# Minibinder variants against head decoration protein

Target, head decoration protein: MTSITETNNLGDLLKYEASSLYSREQITVAKGQNLKLGTVVGCDKDDVIKVINPTATDGTQTAIGVITSDVNATENTKAVIITRIAMLADHAVVWPGNITEEQKAAAIKQLEGRGIIIRKGV

Starting binder: SEEDVREYALVAFVQRIEEFEQRFGDEEDPKKYARLLRKFGRKKVRQEIRKLRGAGVPEEDVQEIARLMRRFFRVIANAIASQ

The two are predicted to dock like this:
Amino acid sequence: MTSITETNNLGDLLKYEASSLYSREQITVAKGQNLKLGTVVGCDKDDVIKVINPTATDGTQTAIGVITSDVNATENTKAVIITRIAMLADHAVVWPGNITEEQKAAAIKQLEGRGIIIRKGV
Amino acid sequence: SEEDVREYALVAFVQRIEEFEQRFGDEEDPKKYARLLRKFGRKKVRQEIRKLRGAGVPEEDVQEIARLMRRFFRVIANAIASQ
């Protein structure tokens, strides 16, 4: 360990998955998004993803997965998300700073519905 | 614990999906693949229930493991069938 400031990496986030074929999808990150690896995302009606926004009504209020890389989308940008059947480390999942505990719990249940399990202590 | 039960279910599922891919991975029709996976999944969950009961696992845990494994099979089969 070389510094107290760690670069997020997939191995810290993704502890187990069924198969990258089943667990991951390529999807388009919306222009203007600046996502860190592990950010919980939702998908709007145009099939572009943004950071989860629990109070939205455009579809991005619903968690569909987590981003597997840092993405600075100066334009619509393809990226890979974990969207099914995986185990993720709780400490590496990235949430919006203003999310409430109730909103986080709801998003966690949405991810569980996809077979995504967030676990402490891994 | 609840976290250990969930981890067990995921690991058990992963072992079964690897077995499924070895047997049926060449199937190219998404709807047939999904149908085979659903049938395979029902059989493997039933087998897992018997194994866990035989090992003395509390019924609450057996049922939670079964519930999760059924969900995992359903999630994959539905995603594949919609291609």
């Amino acid at each position: 360990m070389t510094s107290i400031t760690e670069t997020n990496n997939l191995g810290d986030l993704l502890k187990y998955e069924a198969s990258s074929l089943y667990s991951r999808e390529q999807i388009t990150v919306a222009k203007g998004q600046n996502l860190k690896l592990g950010t919980v995302v939702g998908c709007d009606k145009d099939d572009v993803i943004k950071v989860i926004n629990p109070t939205a009504t455009d579809g991005t209020q619903t968690a569909i997965g987590v981003i597997t890389s840092d993405v600075n989308a100066t334009e619509n940008t393809k990226a890979v998300i974990i969207t099914r059947i995986a185990m993720l480390a709780d400490h590496a999942v990235v949430w919006p700073g203003n999310i409430t505990e109730e909103q986080k719990a709801a998003a966690i249940k949405q991810l569980e519905g996809r077979g995504i399990i967030i676990r402490k202590g891994v | 614990s609840e976290e250990d039960v969930r981890e067990y279910a995921l690991v058990a599922f992963v072992q079964r999906i690897e077995e499924f891919e070895q047997r049926f991975g060449d199937e190219e029709d998404p709807k047939k693949y999904a149908r085979l996976l659903r049938k395979f999944g029902r059989k493997k969950v039933r087998q897992e229930i018997r194994k866990l009961r035989g090992a003395g696992v509390p019924e609450e845990d057996v049922q939670e493991i079964a519930r999760l494994m059924r969900r995992f099979f359903r999630v994959i089969a539905n995603a594949i069938a919609s291609q």

The binding outcomes below rest on predicted structures, so both were computed rather than measured.

## 1. F72M

The predicted outcome of F72M for engagement of the target was a loss. On binder helix 3, F72 had rested against target I85, G115 and I117. The methionine candidate could not be placed reliably, so it is only an inference that this nonpolar patch preferred a flat ring to a flexible chain.

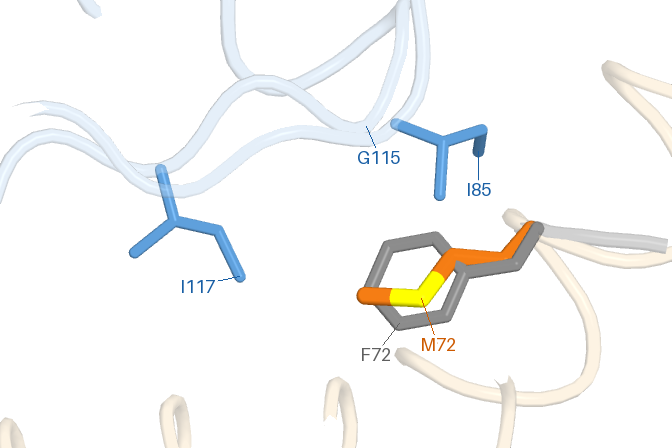
Binder F72M beside target I85, G115 and I117, with the old side chain gray, the new one orange and target residues blue. Dashes in these pictures mark polar contacts in a single prediction; some don't hold up in repeat predictions, and the text doesn't count them.

## 2. E7D

Against the running best, still the starting design, the E7D variant lost heavily on predicted affinity. E7, on binder helix 1, had lain against target M87 and formed a salt bridge with R119. Aspartate keeps the charge but is one methylene shorter, suggesting that reach mattered, though no dependable model of the complex emerged.

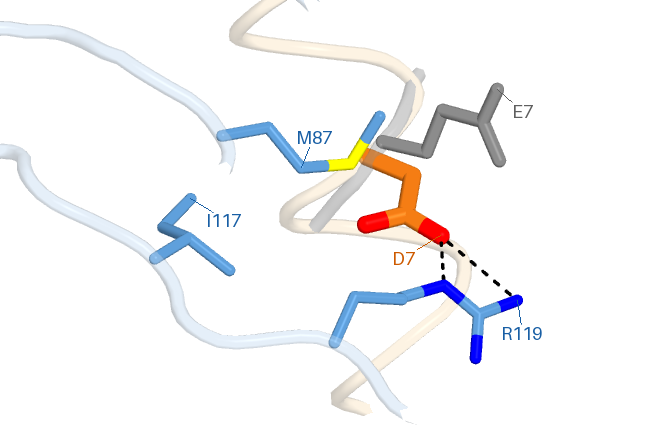
Binder E7D with target M87, I117 and R119.

## 3. A79F

A79F on the binder sent predicted binding up relative to the running best. The helix 3 alanine had touched only target R84, whereas phenylalanine also reached Y22. The ring probably covered surface that a methyl group had left open, and A79F was carried forward.

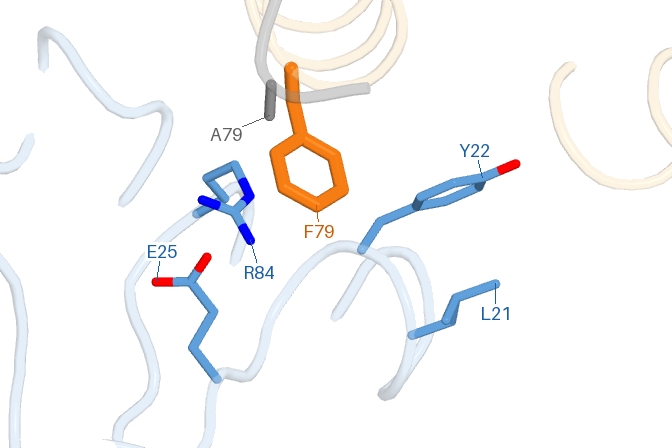
Binder A79F with target L21, Y22, E25 and R84.

## 4. F72L

The thing to know about F72L is that it greatly weakened the modelled interaction. Leucine still met target I85 and G115 but no longer I117, and binder R71 stopped packing against target E112. As with methionine, hydrophobicity alone seemed insufficient without the breadth of the ring, and F72 stayed.

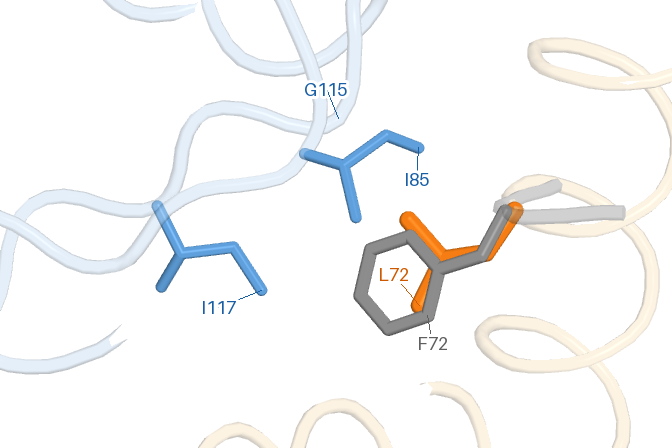
Binder F72L with target I85, G115 and I117.

## 5. L10W+F79W

With L10W+F79W, the binder was predicted to underperform the running best by a wide margin. On helix 1, W10 kept leucine's contacts with target Y16, A86 and M87 and added E17 and I85. Binder W79 retained target Y22 and R84, adding L21 and a hydrogen bond to E25, while binder E3 gained a salt bridge to target R119.

However, binder V11 left target Y16, and binder R71 lost both its packing and its backbone hydrogen bond with target E112. The bulky indoles may have displaced their neighbors, but neither could be blamed individually, and neither was kept.

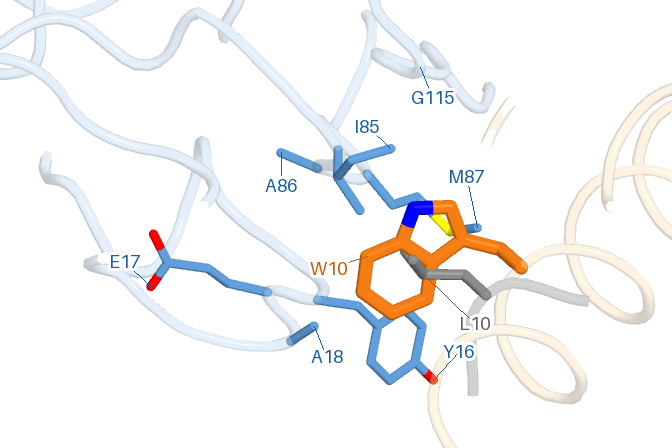
Binder L10W with target Y16, E17, I85, A86 and M87.

## 6. F79H

For predicted engagement of the target, F79H brought essentially no change. Histidine gave up target Y22 but stayed against R84 and hydrogen-bonded to it. The polar interaction may have offset the lost packing, and the running best kept F79.

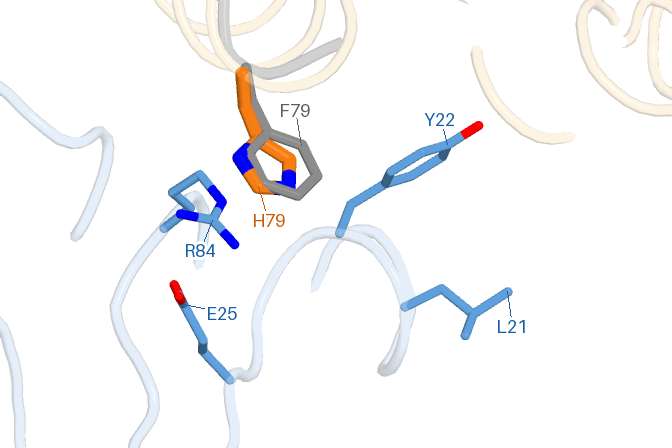
Binder F79H with target L21, Y22, E25 and R84.

## 7. F13W

Against the running best, the F13W variant roughly tied on computed affinity. On binder helix 1, F13 had contacted target I85. Tryptophan reached A18 as well, but binder E21 lost its packing against target Y22. The larger ring appeared to fit without net benefit and was not adopted.

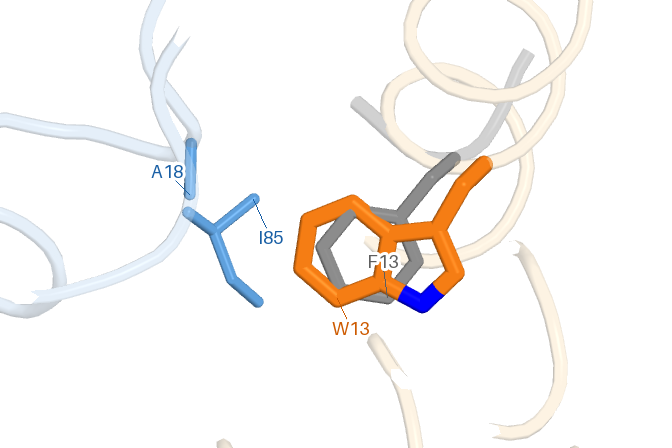
Binder F13W with target A18 and I85.

## 8. F13D

F13D on the binder sent predicted binding far below that of the running best. This candidate gave no trustworthy bound arrangement and was dropped. Since both aromatic residues had served, the likely cost was replacing the nonpolar cover over target I85 with a short carboxylate that is hard to bury.

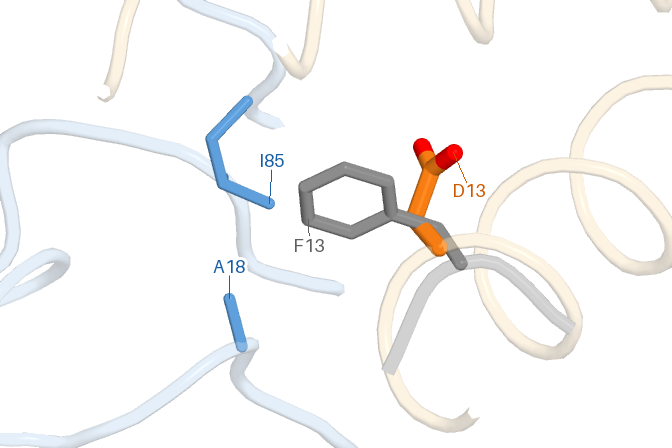
Binder F13D with target A18 and I85.

## 9. R6K

The point about R6K is that it left the modelled interaction about where it was. From binder helix 1, lysine reproduced arginine's salt bridge to target E112 and its packing against I117. A long, positively charged side chain apparently sufficed, and R6 remained.

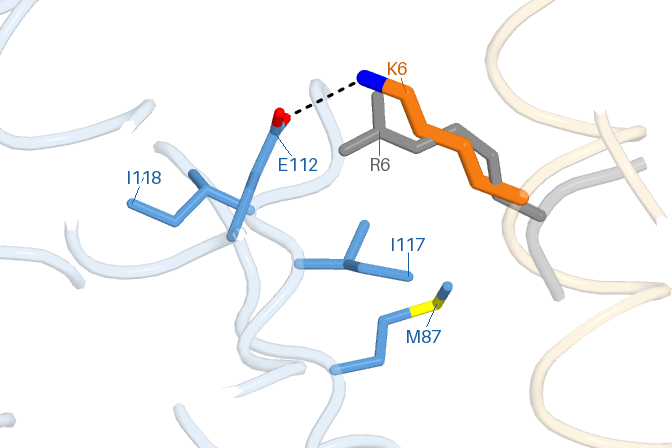
Binder R6K with target M87, E112, I117 and I118.

## 10. V11E

With V11E, the binder was predicted to perform much like the running best. Valine and glutamate both leaned on target Y16 from helix 1. Perhaps the site was open enough for the methylenes to touch the ring while the charge stayed solvated. V11 was retained.

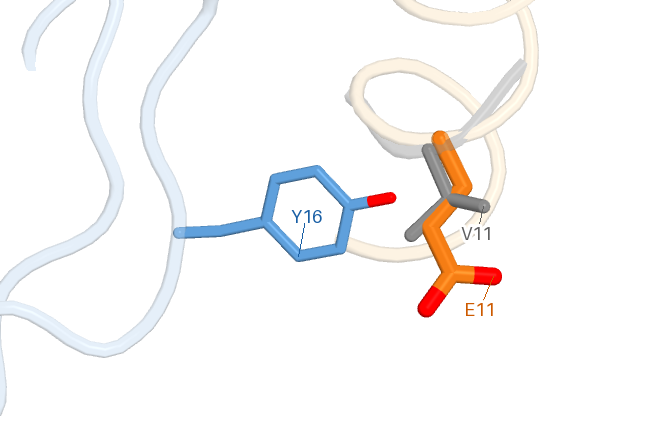
Binder V11E with target Y16.

## 11. L10M

The outcome of L10M for predicted engagement was a large improvement. Methionine preserved leucine's contacts with target Y16, A86 and M87 and added I85. Tryptophan had also reached I85, so the advantage plausibly came from a slim, unbranched chain settling in without disturbing its neighbors. L10M joined A79F in the running best.

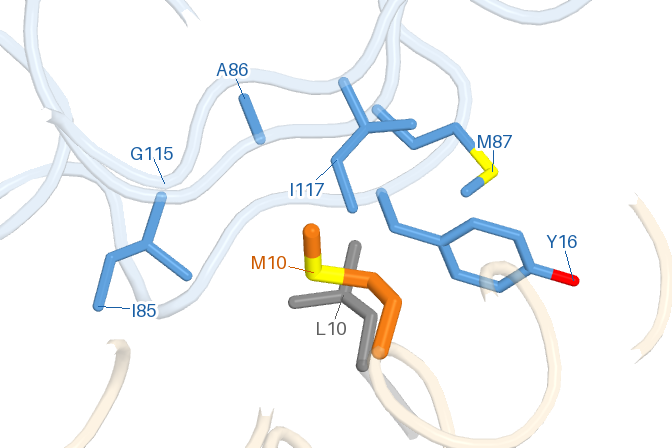
Binder L10M with target Y16, I85, A86 and M87.

## 12. V14L+R71L

Against the running best, the V14L+R71L variant won on predicted affinity. On binder helix 1, V14 had only grazed target E17 and A18, whereas leucine packed against both and against Y16. On helix 3, L71 still touched target E112 but lacked arginine's hydrogen bond to that residue's backbone and its contact with G113. Target Y22 also lost its packing with binder I17 and its hydrogen bond to binder Y33.

Better filling at position 14 may have outweighed these losses, although neither substitution was tested alone. Both were carried forward.

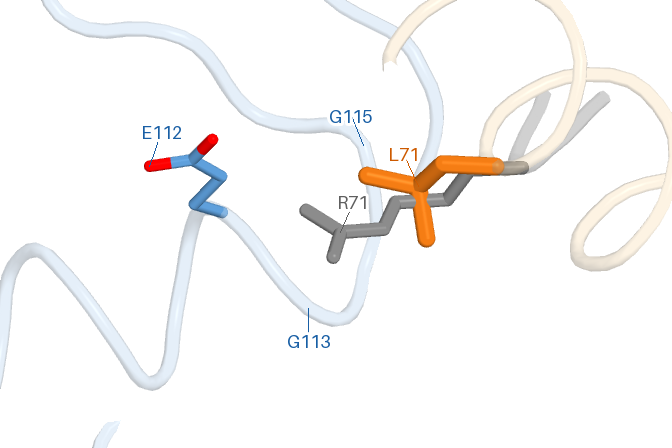
Binder R71L with target E112, G113 and G115.

## 13. L14Y

L14Y on the binder took computed binding sharply down from the running best. Of leucine's target partners, Y16, E17 and A18, tyrosine kept only A18, and binder F72 lost target I117. The rigid phenol probably could not lie where leucine had, so L14 stayed.

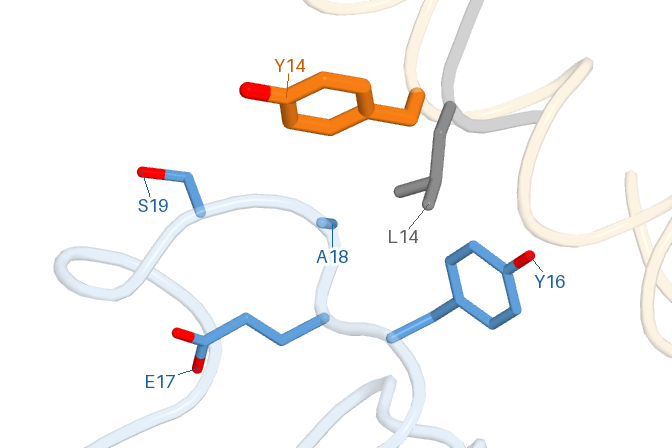
Binder L14Y with target Y16, E17, A18 and S19.

## 14. E7H+E21D

The thing to know about E7H+E21D is that it weakened the predicted interaction. Binder H7 touched target Y16 and R119 and hydrogen-bonded to the latter, but glutamate's salt bridge, its hydrogen bond to Y16 and its packing against M87 were gone. Further along helix 1, binder E21 had packed against and hydrogen-bonded to target Y22, which D21 scarcely reached.

Binder R6 gained a hydrogen bond to the backbone of target I118, while binder L14 lost target E17. Lost charge, shorter reach or both could have been responsible, and the two glutamates were retained.

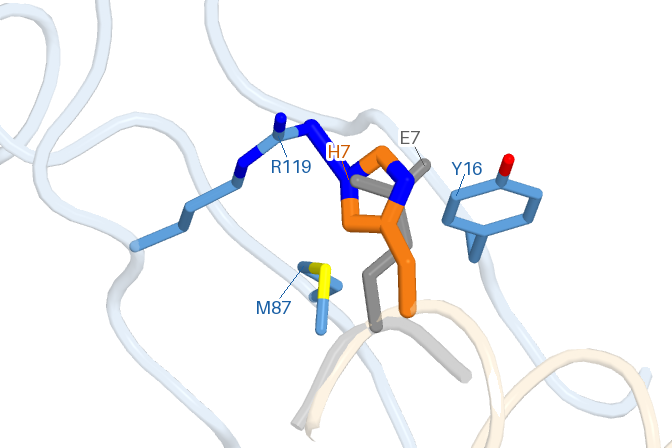
Binder E7H with target Y16, M87 and R119.

## 15. M10F+L71R

With M10F+L71R, the binder was predicted to fall far short of the running best. F10 added target E17 to methionine's contacts, and R71 recovered target G113 and the hydrogen bond to the E112 backbone. Meanwhile, binder L14 lost target E17, and binder E21 stopped packing against target Y22.

As with tryptophan, a ring at position 10 may have crowded its neighbors, but its effect could not be separated from the return of arginine. Neither substitution was kept.

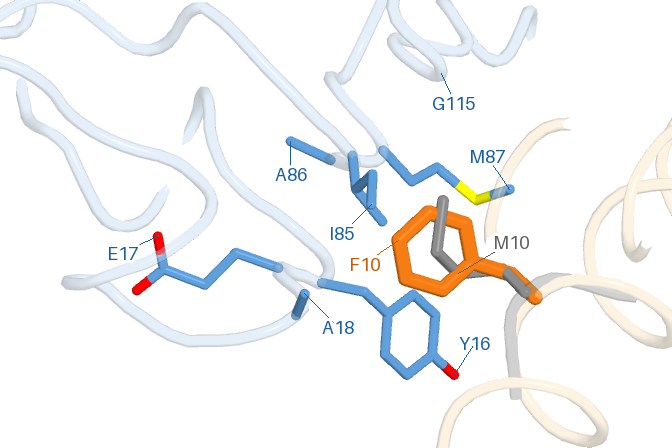
Binder M10F with target Y16, E17, I85, A86 and M87.

## 16. Y33K

The predicted outcome of Y33K for engagement of the target was an improvement. By this stage Y33, on binder helix 2, only brushed target Y22, and lysine did the same, so their own contacts did not explain the gain. Binder I17 regained its packing against target Y22, hinting at an indirect effect. Y33K was carried forward.

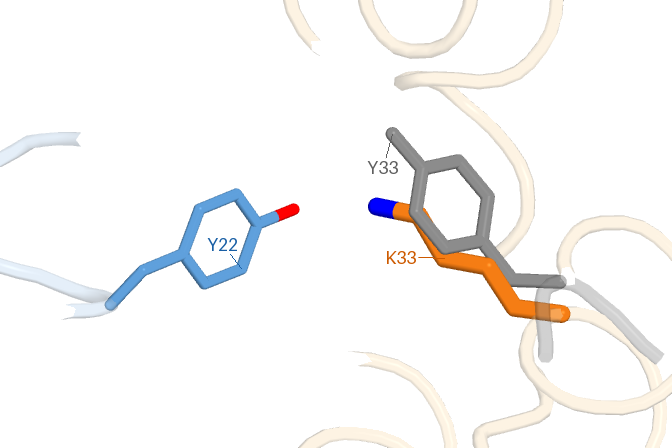
Binder Y33K with target Y22.

## What this target wants from a binder

The best design overall carried L10M+V14L+Y33K+R71L+A79F. Its interface was modelled with confidence, and its predicted binding was far better than that of the start.

Final binder: SEEDVREYAMVAFLQRIEEFEQRFGDEEDPKKKARLLRKFGRKKVRQEIRKLRGAGVPEEDVQEIARLMRLFFRVIANFIASQ

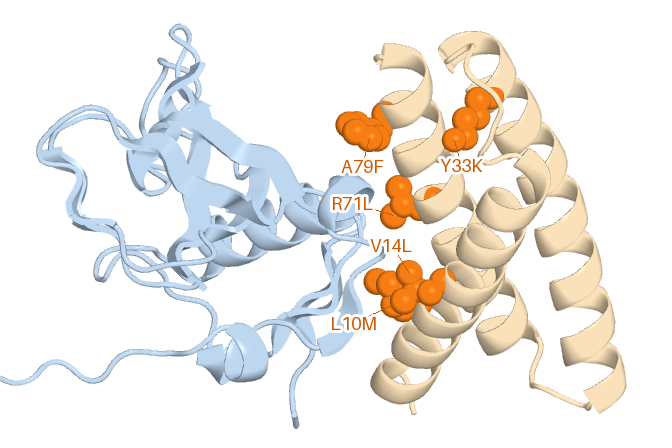
The final complex, with the target pale blue, the binder pale orange and side chains that differ from the start as orange spheres.

The predictions favored closely fitted nonpolar side chains around target Y16, I85 and I117. On the binder, that meant a flexible methionine at 10, phenylalanine at 72 and an aromatic residue at 13. Leucines at 14 and 71 were favored as a pair. At 79, phenylalanine or histidine suited the surface by target R84.

Around this core, the favored designs kept binder E7 paired with target R119, binder E21 hydrogen-bonded to target Y22, and a positive residue at binder position 6 near target E112. Binder position 11 tolerated glutamate, and lysine was preferred to tyrosine at 33.

The predictions disfavored aspartate at binder positions 7 and 13, leucine or methionine at 72, and tyrosine at 14. Aromatic residues at 10 also looked risky, though they appeared only in double substitutions, where their extra contacts came with losses elsewhere in the interface.